The target is a DUF1801 domain-containing protein, or one domain of it: MPDRYRAVGERLHEIIKASSLALTPKVWYGMPGYAKDGKVVVFFRGAADERYMTLGFNETAHLDEGGLWPTAYALKELTAVEEAKIIEIVKRAVG

The starting design is a 77-residue minibinder: MKKLNSSMTAEEYFREVLKQSPEAREAVLKSKDVGEAADIVFNAAVEILGDEDKALLLAMKFAEEIEKFYERLKREN

In silico complex, binder last:
């Protein structure tokens, strides 16, 4: 992970892991990911040539809402506001 | 054998993982791309350390250098 995203990634690791005891850290297609029952639910990416990090959710995430819902978020900044939102989303995604 | 830790350079870290896990080295050499290699190195580091958290933090720290290491390793073999 590029230096400019590494500190954010380390903080993301802390808050995602704290959101649920059911999640196990993994590297998944070269990205930090978090698995429940052996299946990755949430992952993040921050490439040097990208202008923001991506926080993504696989189909195993319990985020269904109507006929259309987001499965990925752009993350430019990780303040207390973003942290609180991410914790809520991850808790819901894990179920 | 050296302890895997964040004080290592990326090259030292990746080579030590593959030194301590010949199975991972073989799998990396057979892998199709750097993404697959990153997964293999992480899993080997988990086995060596007994700690998924520490292994993931090291993977994040050294992620920028794995592509260069992978290309060198493939070229040498």
């Amino acid at each position: 992970m590029p230096d400019r995203y590494r500190a954010v990634g380390e903080r993301l690791h802390e808050i995602i892991k704290a959101s649920s005891l059911a999640l196990t850290p993994k590297v998944w297609y070269g990205m930090p990911g978090y698995a429940k029952d052996g299946k990755v639910v949430v992952f993040f990416r921050g490439a040097a040539d990208e202008r923001y990090m991506t926080l993504g959710f696989n189909e195993t995430a319990h985020l269904d809402e109507g006929g259309l819902w987001p499965t990925a978020y752009a993350l430019k900044e990780l303040t207390a506001v973003e942290e609180a939102k991410i914790i809520e989303i991850v808790k819901r995604a894990v179920g | 054998m050296k302890k895997l830790n964040s004080s290592m350079t990326a090259e030292e870290y990746f080579r030590e993982v593959l030194k301590q896990s010949p199975e991972a080295r073989e799998a990396v050499l057979k892998s199709k791309d750097v993404g697959e290699a990153a997964d293999i190195v992480f899993n080997a580091a988990v086995e060596i350390l007994g700690d998924e958290d520490k292994a993931l933090l090291l993977a994040m720290k050294f992620a920028e250098e794995i592509e260069k290491f992978y290309e060198r390793l493939k070229r040498e073999n």

The site on the target combines a helix face (Arg6, Gly9, Glu10, His13, Lys17), strand residues (Thr24 to Trp28, Pro32, Tyr34, Phe44), the Tyr29–Gly30 loop and the N-terminal Met1 and Pro2. The binder meets it with helix 3, where Asp39 and Phe42 face the strand and loop, and helix 4, which runs past the target's helix to its N-terminus. All structures and changes in binding described here come from computation, not experiment.

## Round 1: Y13F

Y13F underperforms the starting design in silico. Position 13 lies in binder helix 1, and neither tyrosine nor phenylalanine makes a steady contact with the target. The lost hydroxyl may matter within the binder, but the interface offers no explanation.

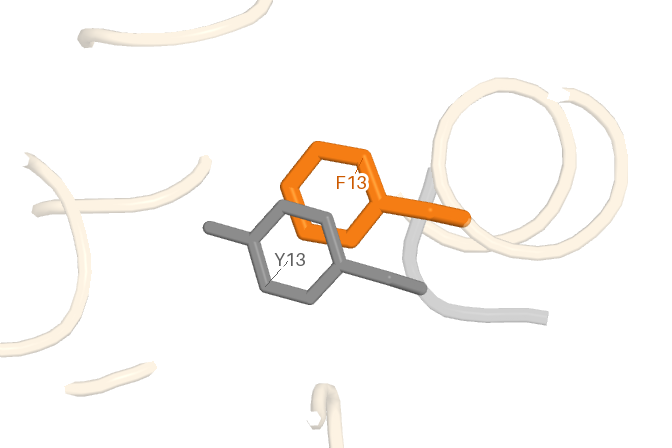
Y13F, with the old side chain gray and the new one orange; target residues, blue in the close-ups, are too distant to appear here. Each close-up shows one of several predicted models, with close polar atoms joined by dashes; some don't hold up in repeat predictions, and the text doesn't count them.

## Round 2: D39N+A63R

D39N+A63R ranks lower than the parent sequence. Binder Asp39 rests against target Val27 and Trp28 and hydrogen-bonds to the backbone of Tyr29 and Gly30, whereas Asn39 only grazes Val27. On helix 4, Arg63 gives up alanine's contact with target Met1 and reaches the loop, hydrogen-bonding to the Tyr29 backbone and touching Gly30. A carboxylate is well suited to accepting bonds from backbone NH groups, so its loss is a plausible cause, though the two mutations cannot be separated.

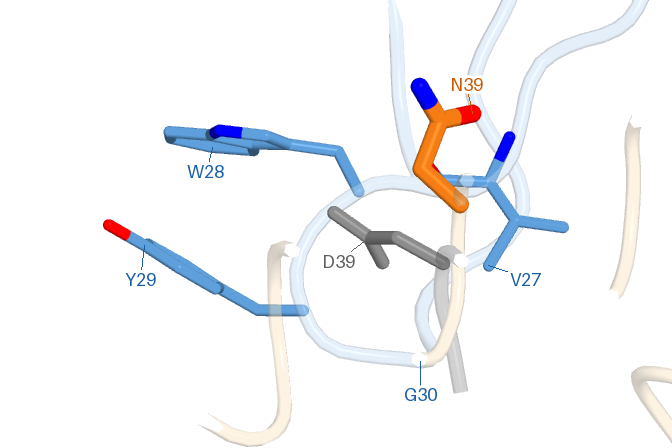
D39N beside target Val27, Trp28, Tyr29 and Gly30.

## Round 3: D53R

With D53R, the design is expected to be a weaker binder. Asp53, on binder helix 4, forms a salt bridge with target Lys17; arginine pairs with Glu14 instead, and binder Glu52 takes over Lys17. Meanwhile binder Asp39 slides toward target Lys26 and Val27, losing Trp28 and its hydrogen bonds to the loop. The new salt bridges apparently do not pay for that disturbance.

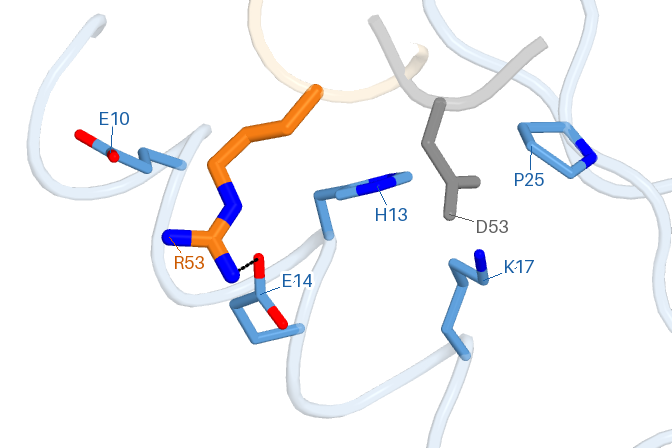
D53R with target Glu10, His13, Glu14, Lys17 and Pro25.

## Round 4: L56I+M60F

The pair L56I+M60F underperforms in silico. Both positions sit at the center of helix 4's contact face. Leu56 nestles among target His13, Pro25, Pro32 and Tyr34, and isoleucine trades Tyr34 for Lys26. Met60 spans target Met1, Gly9, Glu10, Pro32 and Phe44, while phenylalanine leaves Met1 and Glu10 for Tyr5, Arg45 and Met53.

The pose shifts, and binder Asp39 loses target Val27, Trp28 and its bond to Gly30. A branched residue and a rigid ring may fit here only by moving the binder, though either could be responsible.

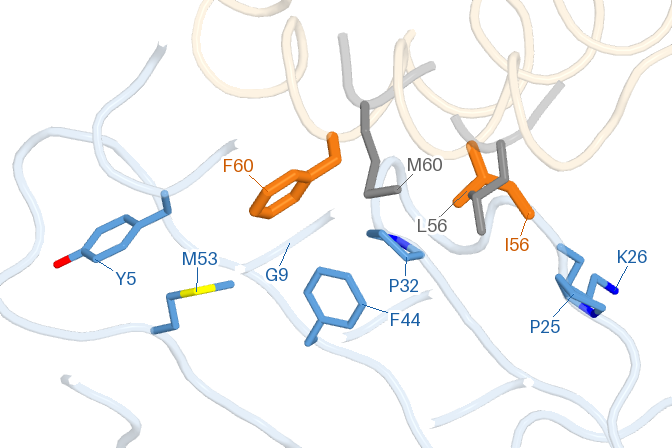
M60F and L56I among target Tyr5, Gly9, Pro25, Lys26, Pro32, Phe44 and Met53.

## Round 5: A63S

A63S ranks higher and becomes the parent sequence. Binder Ala63 simply touches target Met1, but serine hydrogen-bonds to that residue's backbone. The hydroxyl adds a polar partner with very little bulk, which probably helps secure the target's N-terminus against helix 4.

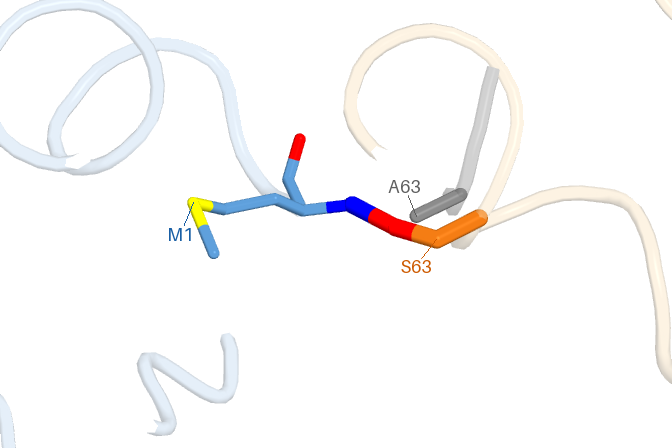
A63S next to target Met1.

## Round 6: M60L

M60L leaves the ranking essentially unchanged, so Met60 stays. Leucine keeps target Met1, Glu10 and Phe44 but lacks methionine's contacts with Gly9 and Pro32 and the backbone hydrogen bond to Met1. Small adjustments nearby may compensate: binder Leu57 moves from target Glu10 to His13, and binder Lys61 is no longer close to the like-charged Arg6. Another aliphatic side chain is evidently tolerated at position 60.

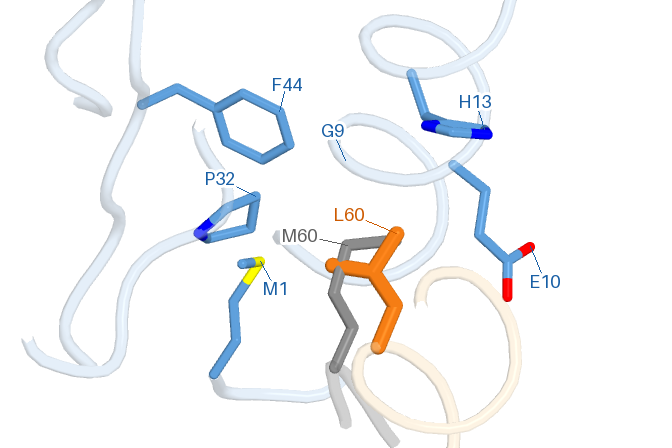
M60L with target Met1, Gly9, Glu10, His13, Pro32 and Phe44.

## Round 7: A38Q+F42W+E52D+K61P

A38Q+F42W+E52D+K61P ranks far lower, and the complex can no longer be modelled with confidence. In the parent sequence, Ala38 skims target Val27 and Gly30, Phe42 lies against Lys26 and Val27, Glu52 against Thr24 and Pro25, and Lys61 beside Arg6. Proline inside helix 4 is a natural suspect because it breaks helical hydrogen bonding, but the larger residues at 38 and 42 could also crowd the strand. Without a reliable structure, the cause remains open.

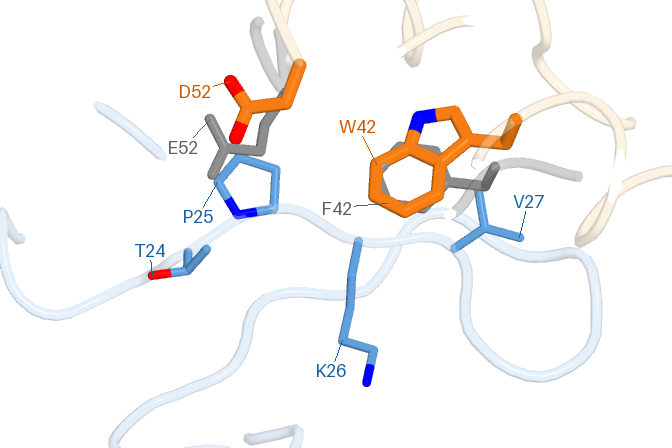
F42W and E52D with target Thr24, Pro25, Lys26 and Val27.

## Round 8: N43D

N43D outperforms the parent sequence in silico and is carried forward. Asn43, on binder helix 3, has no steady contact with the target, and aspartate only brushes Lys26. With so little direct contact, the likely benefit is electrostatic, since a negative charge can attract a lysine without a fixed salt bridge.

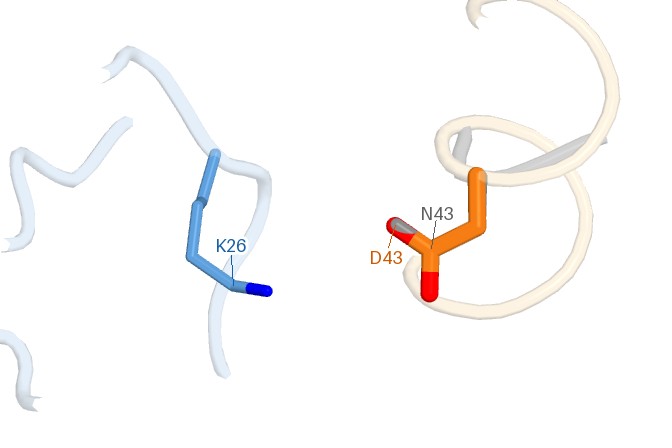
N43D near target Lys26.

## Round 9: G35K

G35K gives a design that is expected to bind more weakly. Gly35, early in binder helix 3, makes only glancing contact with target Tyr29 and Gly30, while lysine lies against Tyr29. Elsewhere, binder Ser63 loses its hydrogen bond to target Met1 and Glu64 loses Met1 and Pro2, although Phe62 gains a backbone bond to Met1. The cost may come from this rearrangement at the target's N-terminus more than from the lysine's own contact.

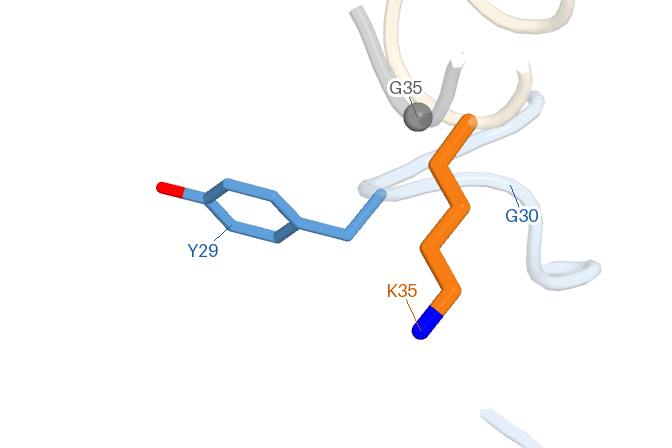
G35K beside target Tyr29 and Gly30.

## Round 10: E64W

E64W ranks below the parent sequence. Glu64, on binder helix 4, touches target Met1 and Pro2, and tryptophan keeps both while adding Ala48. The contacts do not account for the drop, although a large hydrophobic ring may be poorly sheltered at this edge of the site.

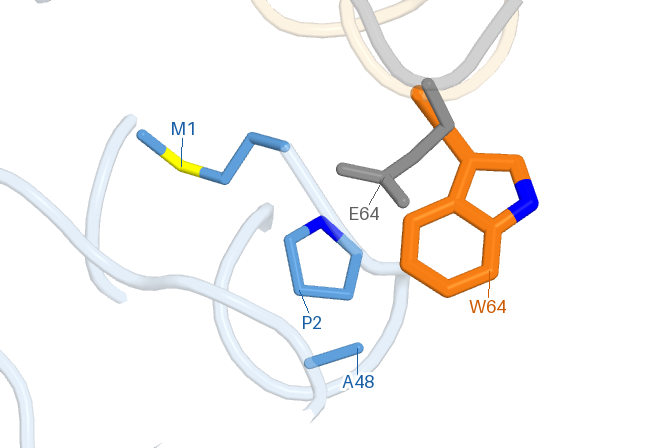
E64W with target Met1, Pro2 and Ala48.

## Round 11: G35Y+L56F

G35Y+L56F underperforms by a wide margin in silico. Tyr35 settles against target Tyr29 and Gly30, and Phe56 keeps all of leucine's partners while adding Lys26. However, binder Glu52 loses target Pro25 and Leu57 loses Glu10. These residues flank position 56, suggesting that the ring props helix 4 away from the target, though a contribution from Tyr35 cannot be excluded.

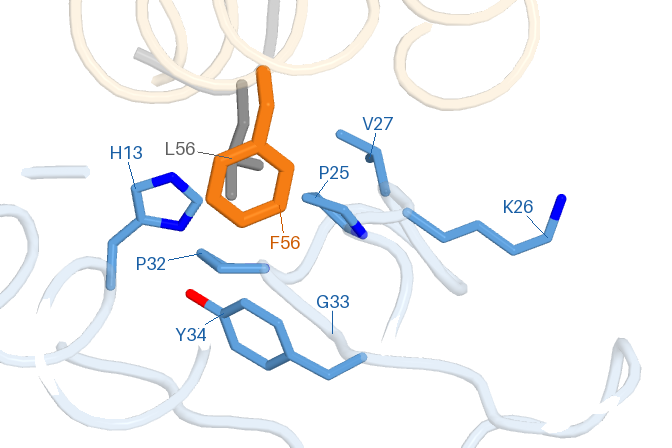
L56F among target His13, Pro25, Lys26, Val27, Pro32, Gly33 and Tyr34.

## Round 12: S21V+G35K

S21V+G35K is expected to be a stronger binder and becomes the parent sequence. Position 21 is in a binder loop and has no steady target contact as serine or valine. Lys35 again lies against target Tyr29, but this time Ser63 and Glu64 keep their contacts, and only the backbone bond between binder Met60 and target Met1 is lost.

Because G35K alone ranks lower on the same background, S21V makes the difference between the two rounds. It may act through the binder's own fold, and whether it would help without Lys35 is untested.

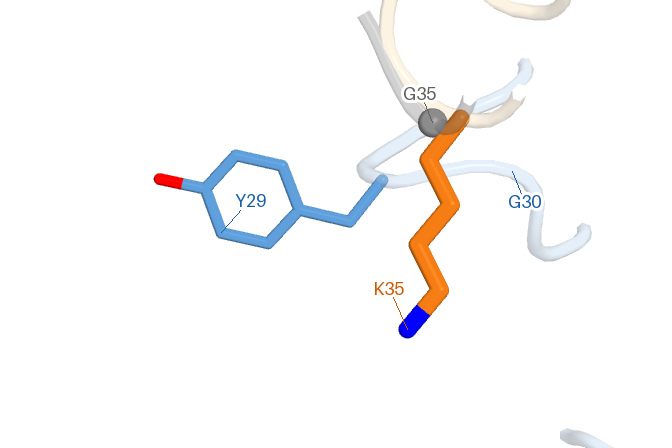
G35K with target Tyr29 and Gly30.

## Round 13: M1S+D33S+V34S+K68E

M1S+D33S+V34S+K68E ranks higher, and all four mutations are kept. Binder positions 1 and 33 are in loops, 34 is in helix 3 and 68 in helix 4, and none holds a steady target contact before or after. Even so, binder Asp53 gains a hydrogen bond to target His13, keeping its salt bridge to Lys17 while lying less snugly against it, and Met60 recovers its backbone bond to target Met1. The binder may be seated a little differently, but no single mutation can be credited.

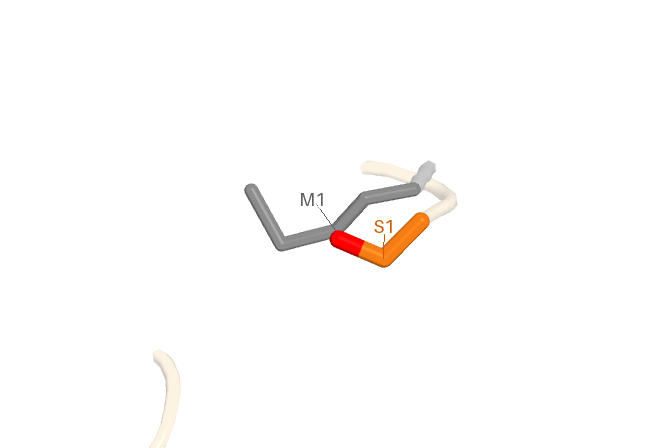
M1S on the binder, with no target residue near enough to draw.

## Round 14: E52M

E52M performs about as well as the parent sequence in silico and is not adopted. Methionine lies against target Thr24 and Pro25 just as glutamate does, while binder Asp53 and Lys61 draw closer to target Lys17 and Arg6, respectively. This suggests that position 52 contributes through the aliphatic length of its side chain more than through charge.

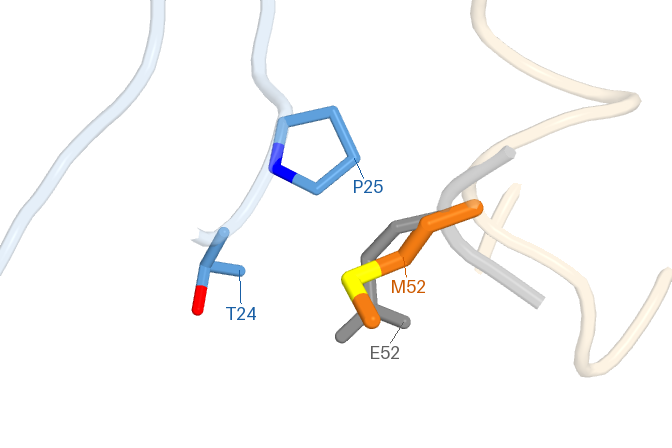
E52M against target Thr24 and Pro25.

## Round 15: S7N+K35I+D39N+S63E

S7N+K35I+D39N+S63E is expected to be a much weaker binder. Loop position 7 stays clear of the target, Ile35 keeps the contact with target Tyr29, and Glu63 still hydrogen-bonds to the backbone of target Met1. The conspicuous change is at Asn39, which retains Val27 but loses Trp28 and the bonds to Tyr29 and Gly30. This echoes round 2 and points to D39N, although that mutation is never tested alone.

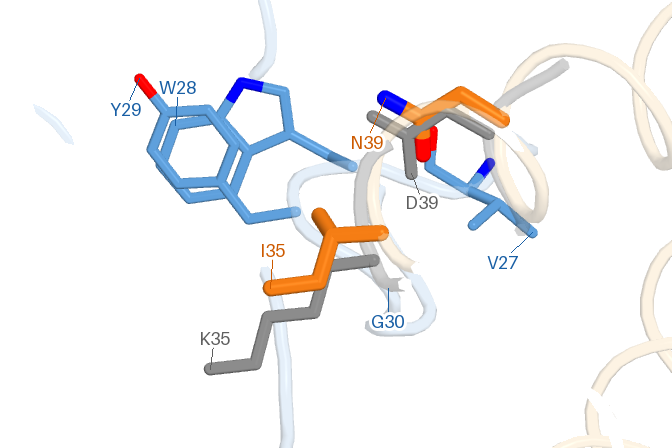
D39N and K35I with target Val27, Trp28, Tyr29 and Gly30.

## Round 16: K35N

K35N ranks level with the parent sequence, so Lys35 remains. Asparagine touches target Gly30 as well as Tyr29, while binder Asp53 loses its hydrogen bond to target His13 and Leu57 loses Glu10. These changes may offset one another, and a positive charge at 35 seems dispensable.

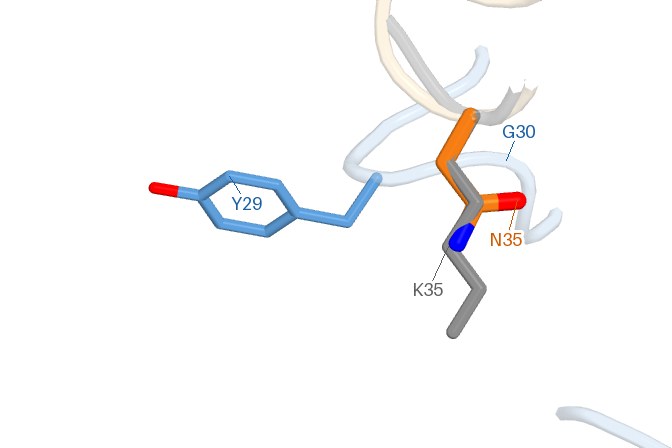
K35N beside target Tyr29 and Gly30.

## The final design

The best design comes from round 13 and carries M1S+S21V+D33S+V34S+G35K+N43D+A63S+K68E. It ranks far above the starting design, with a confidently predicted interface.

Its sequence is: SKKLNSSMTAEEYFREVLKQVPEAREAVLKSKSSKEAADIVFDAAVEILGDEDKALLLAMKFSEEIEEFYERLKREN

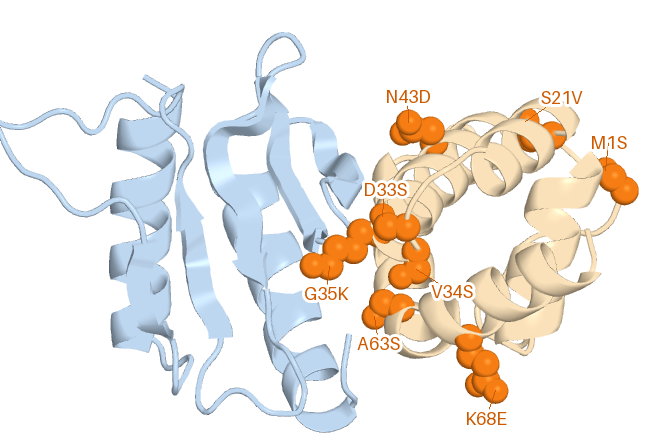
The final complex, with the target pale blue, the binder pale orange and side chains that differ from the start as orange spheres.

## What this target wants

The predictions favor an aliphatic center on binder helix 4: leucine at 56, among target His13, Pro25, Pro32 and Tyr34, and methionine or leucine at 60, against Phe44. Around it they favor aspartate at 39 for the Tyr29–Gly30 backbone, aspartate at 53 for Lys17 and His13, aspartate at 43 near Lys26, and serine at 63 for the backbone of target Met1. Binder Phe42, Leu57 and Glu64 complete the modelled interface. Position 52 accepts glutamate or methionine, and 35 accepts lysine or asparagine in the final background. Positions away from the target also matter, notably valine at 21 alongside Lys35 and tyrosine at 13.

They disfavor reversing the charge at 53 and placing tryptophan at 64. Asparagine at 39, phenylalanine at 56 or 60, and proline within helix 4 also look best avoided, though each appears only alongside other mutations. Extra contact from a bulkier side chain does not in itself improve predicted binding, and the favored designs keep their hold on both the target's loop and its N-terminus.